User: The target is an outer membrane protein beta-barrel domain-containing protein from Betaproteobacteria: MLRHTARHLALSLSLATAAALLAPQAAAQGIGVRAGTNGVGGDIGWDVMPTLKARLGYSAGKTNFTVDDTSINYDGKLKLSQPALFLDFTPLGPFRITAGVIGGSSKVQVTGKPSGGNYVINGVTYSAAQIGTVTGELRAKNSVSPYLGVGYGNVSGLGVNFYIDLGVQATGGANATVNASCGSLSATDCTTLRSNLNAEAARLASRNSLKYYPIASIGLTVGF

The starting design is a minibinder: MSKEEKEELEREFAEIMIRFYRLLVKLFINDDDPDEDEIDEEFREIAEKMIEIVKKVAEEEKQ

Structure prediction before any mutation:
Amino acid sequence: MLRHTARHLALSLSLATAAALLAPQAAAQGIGVRAGTNGVGGDIGWDVMPTLKARLGYSAGKTNFTVDDTSINYDGKLKLSQPALFLDFTPLGPFRITAGVIGGSSKVQVTGKPSGGNYVINGVTYSAAQIGTVTGELRAKNSVSPYLGVGYGNVSGLGVNFYIDLGVQATGGANATVNASCGSLSATDCTTLRSNLNAEAARLASRNSLKYYPIASIGLTVGF
Amino acid sequence: MSKEEKEELEREFAEIMIRFYRLLVKLFINDDDPDEDEIDEEFREIAEKMIEIVKKVAEEEKQ
């Protein structure tokens, strides 16, 4: 249902508007690099106020992984391309609360081969040979999503600064699409298999745990 | 900013840190699948509190 997507979009627009209204008063006061669960990237930052900093950044990455199961072996890829705006609030020493918006794309691509035997997909039985290679994609529903996090260390200031971020991105859930090579199936039966695969994937993608993506990252900034 | 305003800001900051810690525990550490509406509401409330604090600080700076 669109309720959660609309609420996250509205919150993302509110956060982006707040950041934009506060950002244009000063030249960038530093540049940085970061690495973490949302990839590797860089940012520019500036002090809005002594306790409030802003960062405009971009992170990208591709991570491969493999999951072995007795029935199906999976190869996966996590692909990220994420511009971001962050506001950091630091009234108590090195501790920070960060709010922001993250745009762009987040997706996981998976390829799997059934190892043999029969599989029941949306109530229909298929052999490994009939299915062939299965490819799937799990893409975050929100193309602009809010972020909340906490952190330790400085994101600005003269010289070299080190920081850690830990937070969540509210992705709004995931859209899943699945395809199969359809090994030995006719074109008509292949269309049916793909329809059944996508019905199964949609049920998996409805899980509440897919609505949030954890972000843990470290970074270095150089301020001037 | 007055002393009273600064003390209130610090209290609001501590409250947000505690609420965010609890949100993280519910999302990633507890075994229970959390109630979606409860999590969405808490996430939104934390974000709105931060926006409100940012607006207060920005208005004080203008004056």

Where does it sit?

Model: Its two helices lie against a largely hydrophobic stretch of the target's strands, including Phe89, Ile97, Leu148, Val150, Val168 and Tyr212. All structures and outcomes here are computed, not measured.

User: What does mutating the binder with Leu24Ser/Glu36Leu do?

Model: It is expected to give a much stronger binder, and becomes the current lead. In helix 1, Leu24 only grazes target Leu166 and Val168, whereas Ser24 meets Pro214. In helix 2, position 36 trades a hydrogen bond to target His4 and a salt bridge with Lys211 for packing against Asn208 and Lys211. The whole binder shifts, so neither mutation can take sole credit.

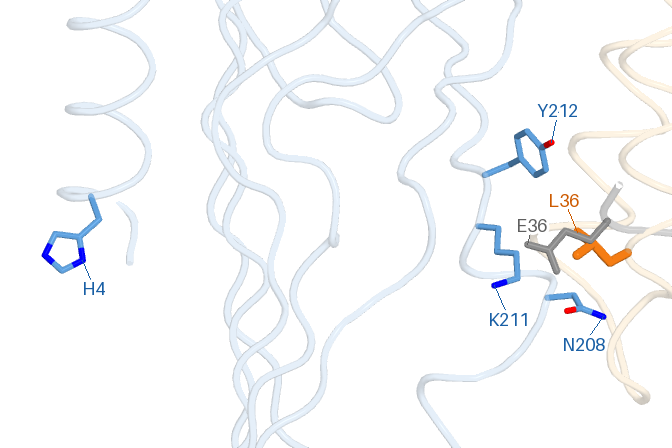
Glu36Leu by target His4, Asn208, Lys211 and Tyr212, with the old side chain gray, the new orange and target residues blue. Here and below, any dashes link polar atoms that lie close in one sampled model; only those that persist from model to model count as bonds in the text.

User: And Phe20Tyr/Val57Ile?

Model: A much weaker binder is expected. In the current lead, Phe20 covers target Leu148 to Val150 and Leu166 to Val168, while Val57 touches Phe89 and Pro91. The variant has no reliable placement. Glycines leave room for a ring on this patch, but a hydroxyl may lack a partner.

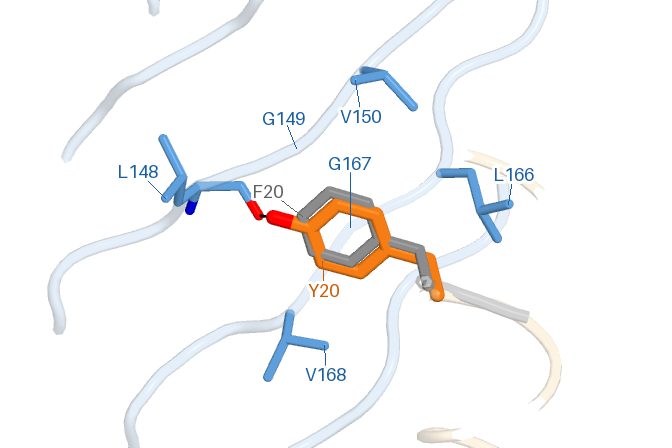
Phe20Tyr among target Leu148, Gly149, Val150, Leu166, Gly167 and Val168.

User: How does Ser24Met/Phe28Ile fare?

Model: It is expected to bind far more weakly. Both original residues touch target Pro214, and Phe28 also reaches Tyr213. Methionine might crowd that spot, but the variant's position is too uncertain to tell.

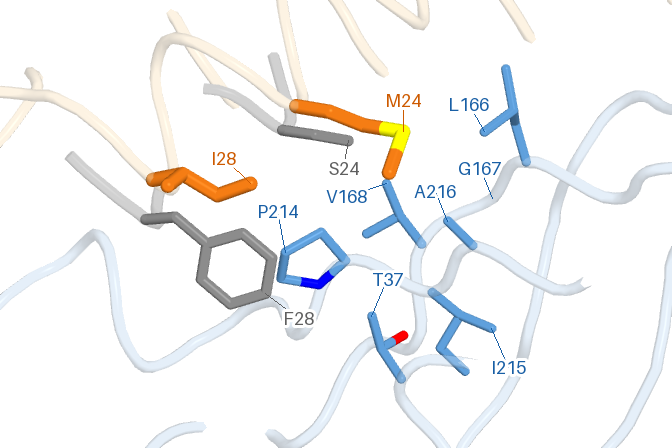
Ser24Met/Phe28Ile near target Leu166, Val168 and Pro214.

User: What about Lys6Val/Asp33Leu?

Model: Expect a much weaker binder, with no dependable pose. Lys6 rests on target Leu92, and Asp33, in the binder's loop, hydrogen-bonds to the backbone of target Asn208 and Ser209. Leucine's side chain cannot make those bonds, which plausibly contributes.

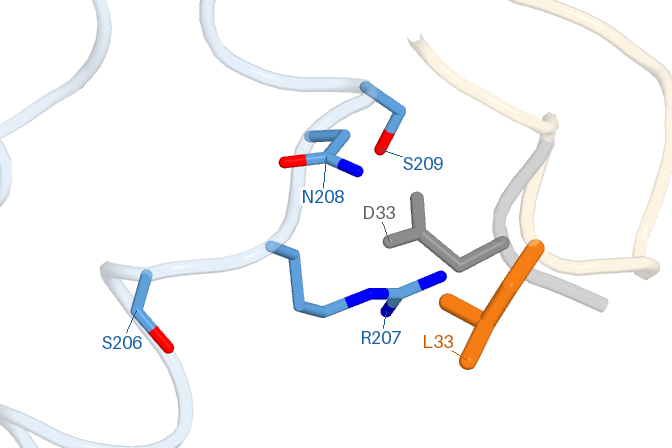
Asp33Leu beside target Arg207, Asn208 and Ser209.

User: Phe43Ile/Ile53His?

Model: This pair is also expected to be much weaker. In helix 2, Phe43 lies on target Leu148 and Val168, and Ile53 on Ile97. Shorter reach at 43 or polarity at 53 could be responsible, though no trustworthy complex emerges.

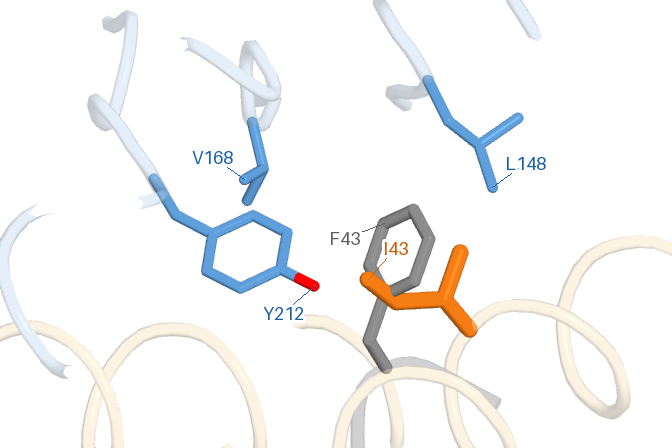
Phe43Ile near target Leu148, Val168 and Tyr212.

User: What happens with Phe13Trp/Phe28Tyr?

Model: Predicted binding falls sharply. Phe13 nestles among target Pro91, Phe95, Arg96 and Ile97, and Phe28 sits by Pro214. Either enlarged ring may fit poorly; the variant cannot be placed with confidence.

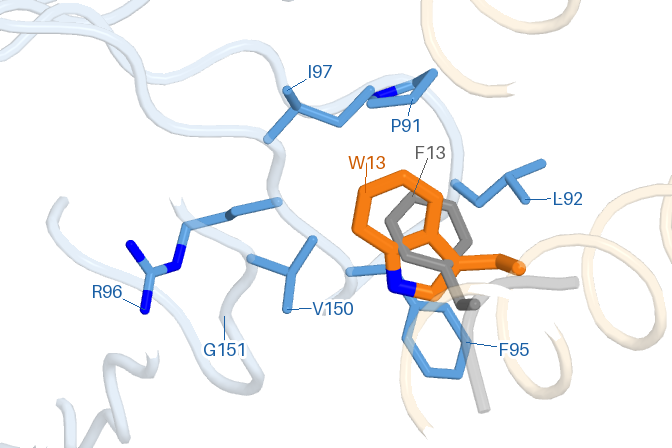
Phe13Trp among target Pro91, Phe95, Arg96 and Ile97.

User: And Leu36Ile/Met50Val?

Model: That is expected to be a weaker binder. Ile36 keeps leucine's contacts with target Asn208 and Lys211. Val50 retains Ile97 but loses methionine's reach to Leu148 and Gly149. Both new residues branch near the backbone, which may suit a helix less well.

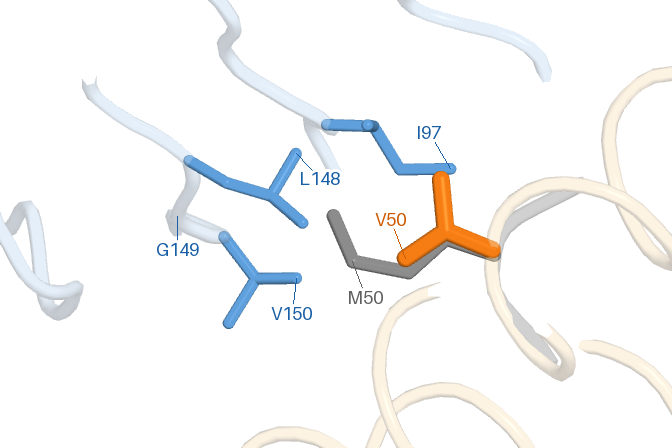
Met50Val near target Ile97, Leu148 and Gly149.

User: What comes of Met17Phe/Phe28Ile?

Model: A stronger binder is expected, and it becomes the current lead. Met17 touches target Val150, while Phe17 extends to Gly151 and Tyr152, plausibly because a flat ring lies well over glycine. Ile28 keeps Pro214 but loses Tyr213, and binder Phe43 gains Tyr212. Since Ile28 is tolerated here, Met24 is the likelier problem in the earlier pairing.

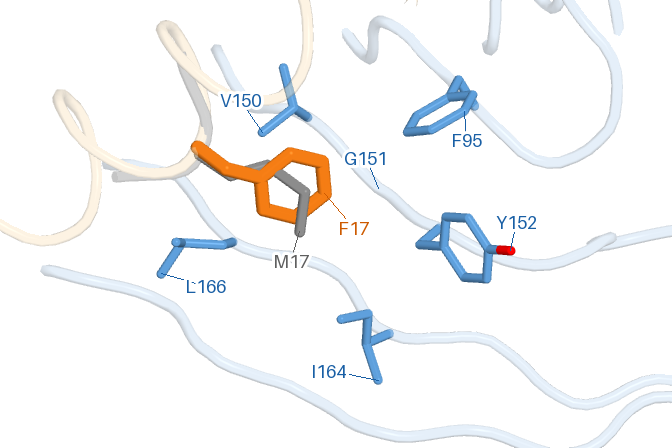
Met17Phe by target Val150, Gly151 and Tyr152.

User: Leu27Met/Phe43Tyr?

Model: The variant is expected to be a far weaker binder. Position 27 keeps target Tyr212 but loses Ser209 and Pro214, and position 43 keeps Val168 and Tyr212 but loses Leu148. Binder Asn30 also loses its hydrogen bond to target Arg207, suggesting this end loosens.

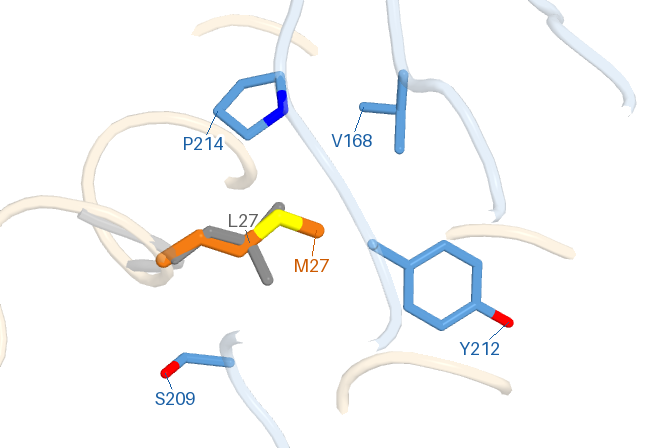
Leu27Met near target Ser209, Tyr212 and Pro214.

User: How about Tyr21Val/Glu61Gln?

Model: It is expected to be much weaker, with no credible pose. Tyr21 merely brushes target Leu166, as Glu61 does Thr51, so the contacts don't explain this.

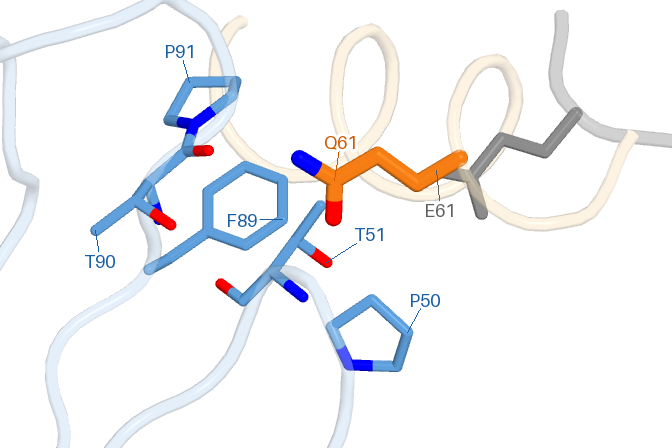
Glu61Gln near target Thr51, with the variant laid onto the earlier design's pose.

User: What does Leu9Val/Phe20Ser do?

Model: It makes for a much weaker expected binder. Val9 gives up leucine's contact with target Leu92 and hardly reaches Pro91. Ser20 only skims Val150, leaving phenylalanine's broad patch uncovered. The binder shifts, and its Phe17 leaves target Gly151. Lost hydrophobic packing is the likely cause.

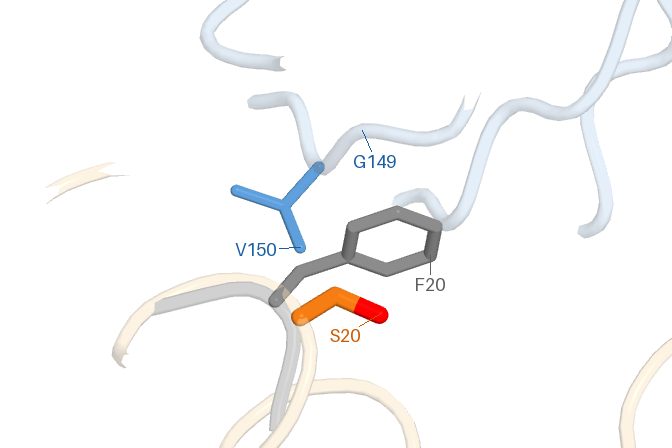
Phe20Ser by target Gly149 and Val150, with the old binder laid onto the new pose.

User: And Glu10Asp/Leu23Glu?

Model: Again the expectation is a much weaker binder, without a settled placement. Glu10 lies against target Leu92 and Phe95, and Leu23 against Val168. Aspartate shortens the reach at 10, and Glu23 would put charge against a nonpolar surface; either could hurt.

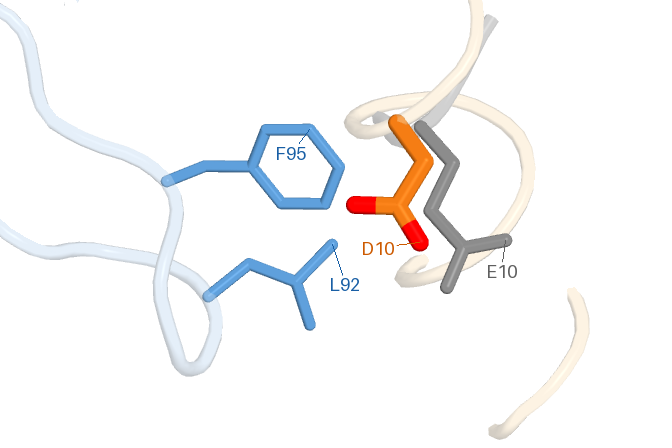
Glu10Asp near target Leu92 and Phe95, with the variant laid onto the earlier design's pose.

User: Asp35Asn/Glu61Phe?

Model: Binding is expected to be far weaker. Before and after, loop position 35 scarcely touches target Asn208, and position 61 scarcely touches Thr51. However, binder Asn30 and Asp33 lose hydrogen bonds to target Arg207 and Ser209, respectively, so the effect may be indirect.

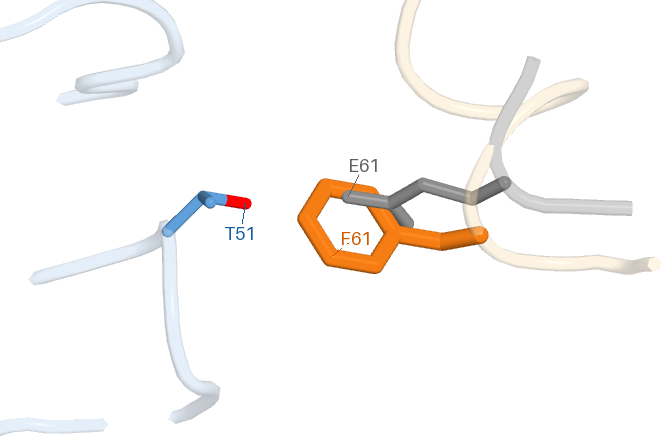
Glu61Phe beside target Thr51.

User: What about Ser24Lys/Leu36Val?

Model: Expect a much weaker binder whose pose is unresolved. Ser24 sits against target Pro214, and Leu36 against Asn208 and Lys211. Lysine, like methionine, may be too long at 24, though valine also shortens the reach at 36.

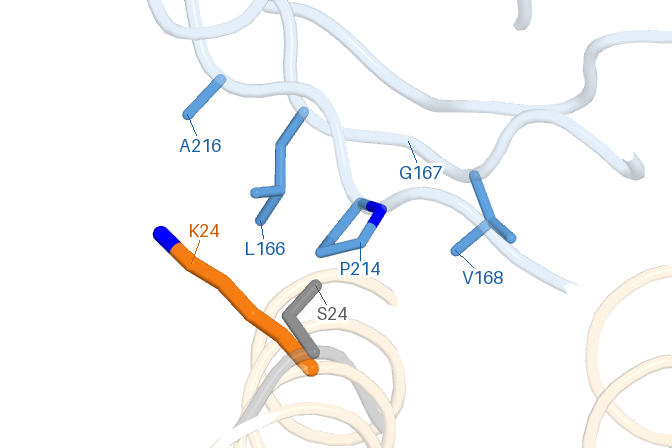
Ser24Lys near target Leu166, Val168 and Pro214.

User: How does Phe43Met/Met50Asp turn out?

Model: It is expected to be a stronger binder, and is now the current lead. Flexible Met43 keeps phenylalanine's contacts with target Leu148, Val168 and Tyr212. Asp50 retains only Ile97, as Val50 does, so losing Leu148 and Gly149 there need not be costly. Binder Phe13 gains target Val150 and Phe17 gains Ile164, hinting that helix 1 settles better.

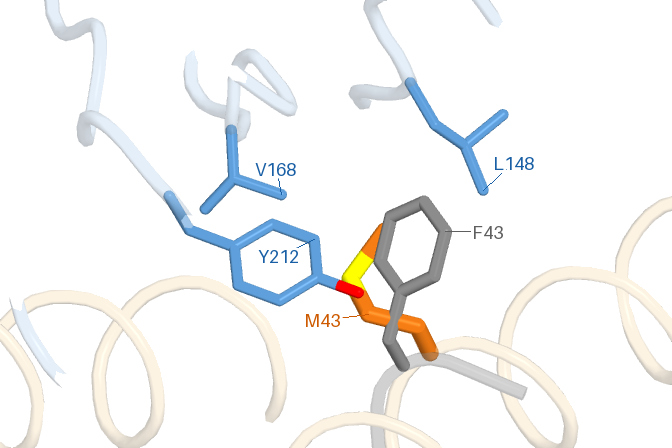
Phe43Met against target Leu148, Val168 and Tyr212.

User: And Glu41Lys/Val54Ile?

Model: It is expected to be about as strong a binder, so the current lead stays. Neither residue at 41 makes a lasting target contact, and Ile54 meets target Phe89 just as valine does.

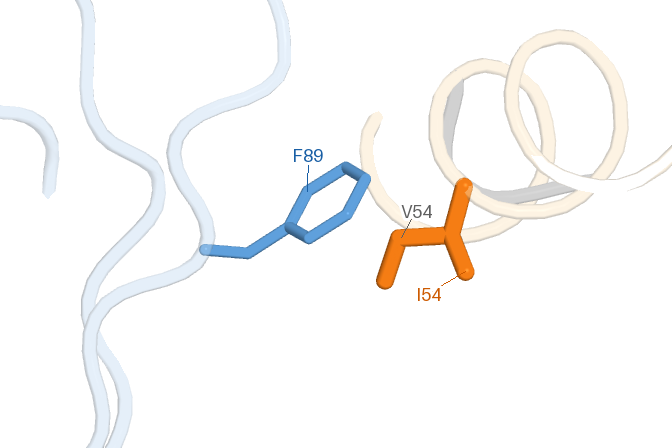
Val54Ile beside target Phe89.

User: Which design is best overall?

Model: The one carrying Met17Phe/Leu24Ser/Phe28Ile/Glu36Leu/Phe43Met/Met50Asp, expected to be a much stronger binder than the start, with a confidently modelled interface: MSKEEKEELEREFAEIFIRFYRLSVKLIINDDDPDLDEIDEEMREIAEKDIEIVKKVAEEEKQ

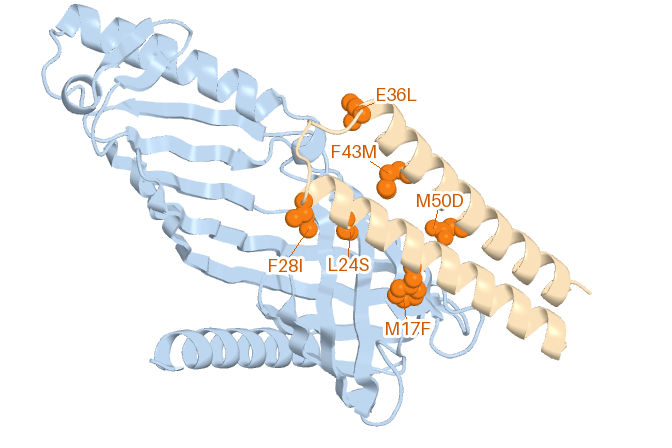
The final complex, with the target pale blue, the binder pale orange and side chains that differ from the start as orange spheres.

User: What does this target want from a binder?

Model: The predictions favor a hydrophobic face across its strands. Binder phenylalanines at 13, 17 and 20 cover the surface around target Ile97, Val150 and the neighboring glycines. Leu23, Leu27, Ile28 and Met43 cover target Val168, Tyr212 and Pro214, with a small serine at binder position 24. At the edge, binder Leu36 meets target Asn208 and Lys211, while polar Asn30, Asp33 and Asp40 supply hydrogen bonds.

The predictions lean against larger rings at binder position 13, hydroxyl-bearing residues at 20 or 43, charge at 23, long side chains at 24 and loss of the loop's hydrogen bonds. Because the mutations come in pairs, each of these preferences is an inference.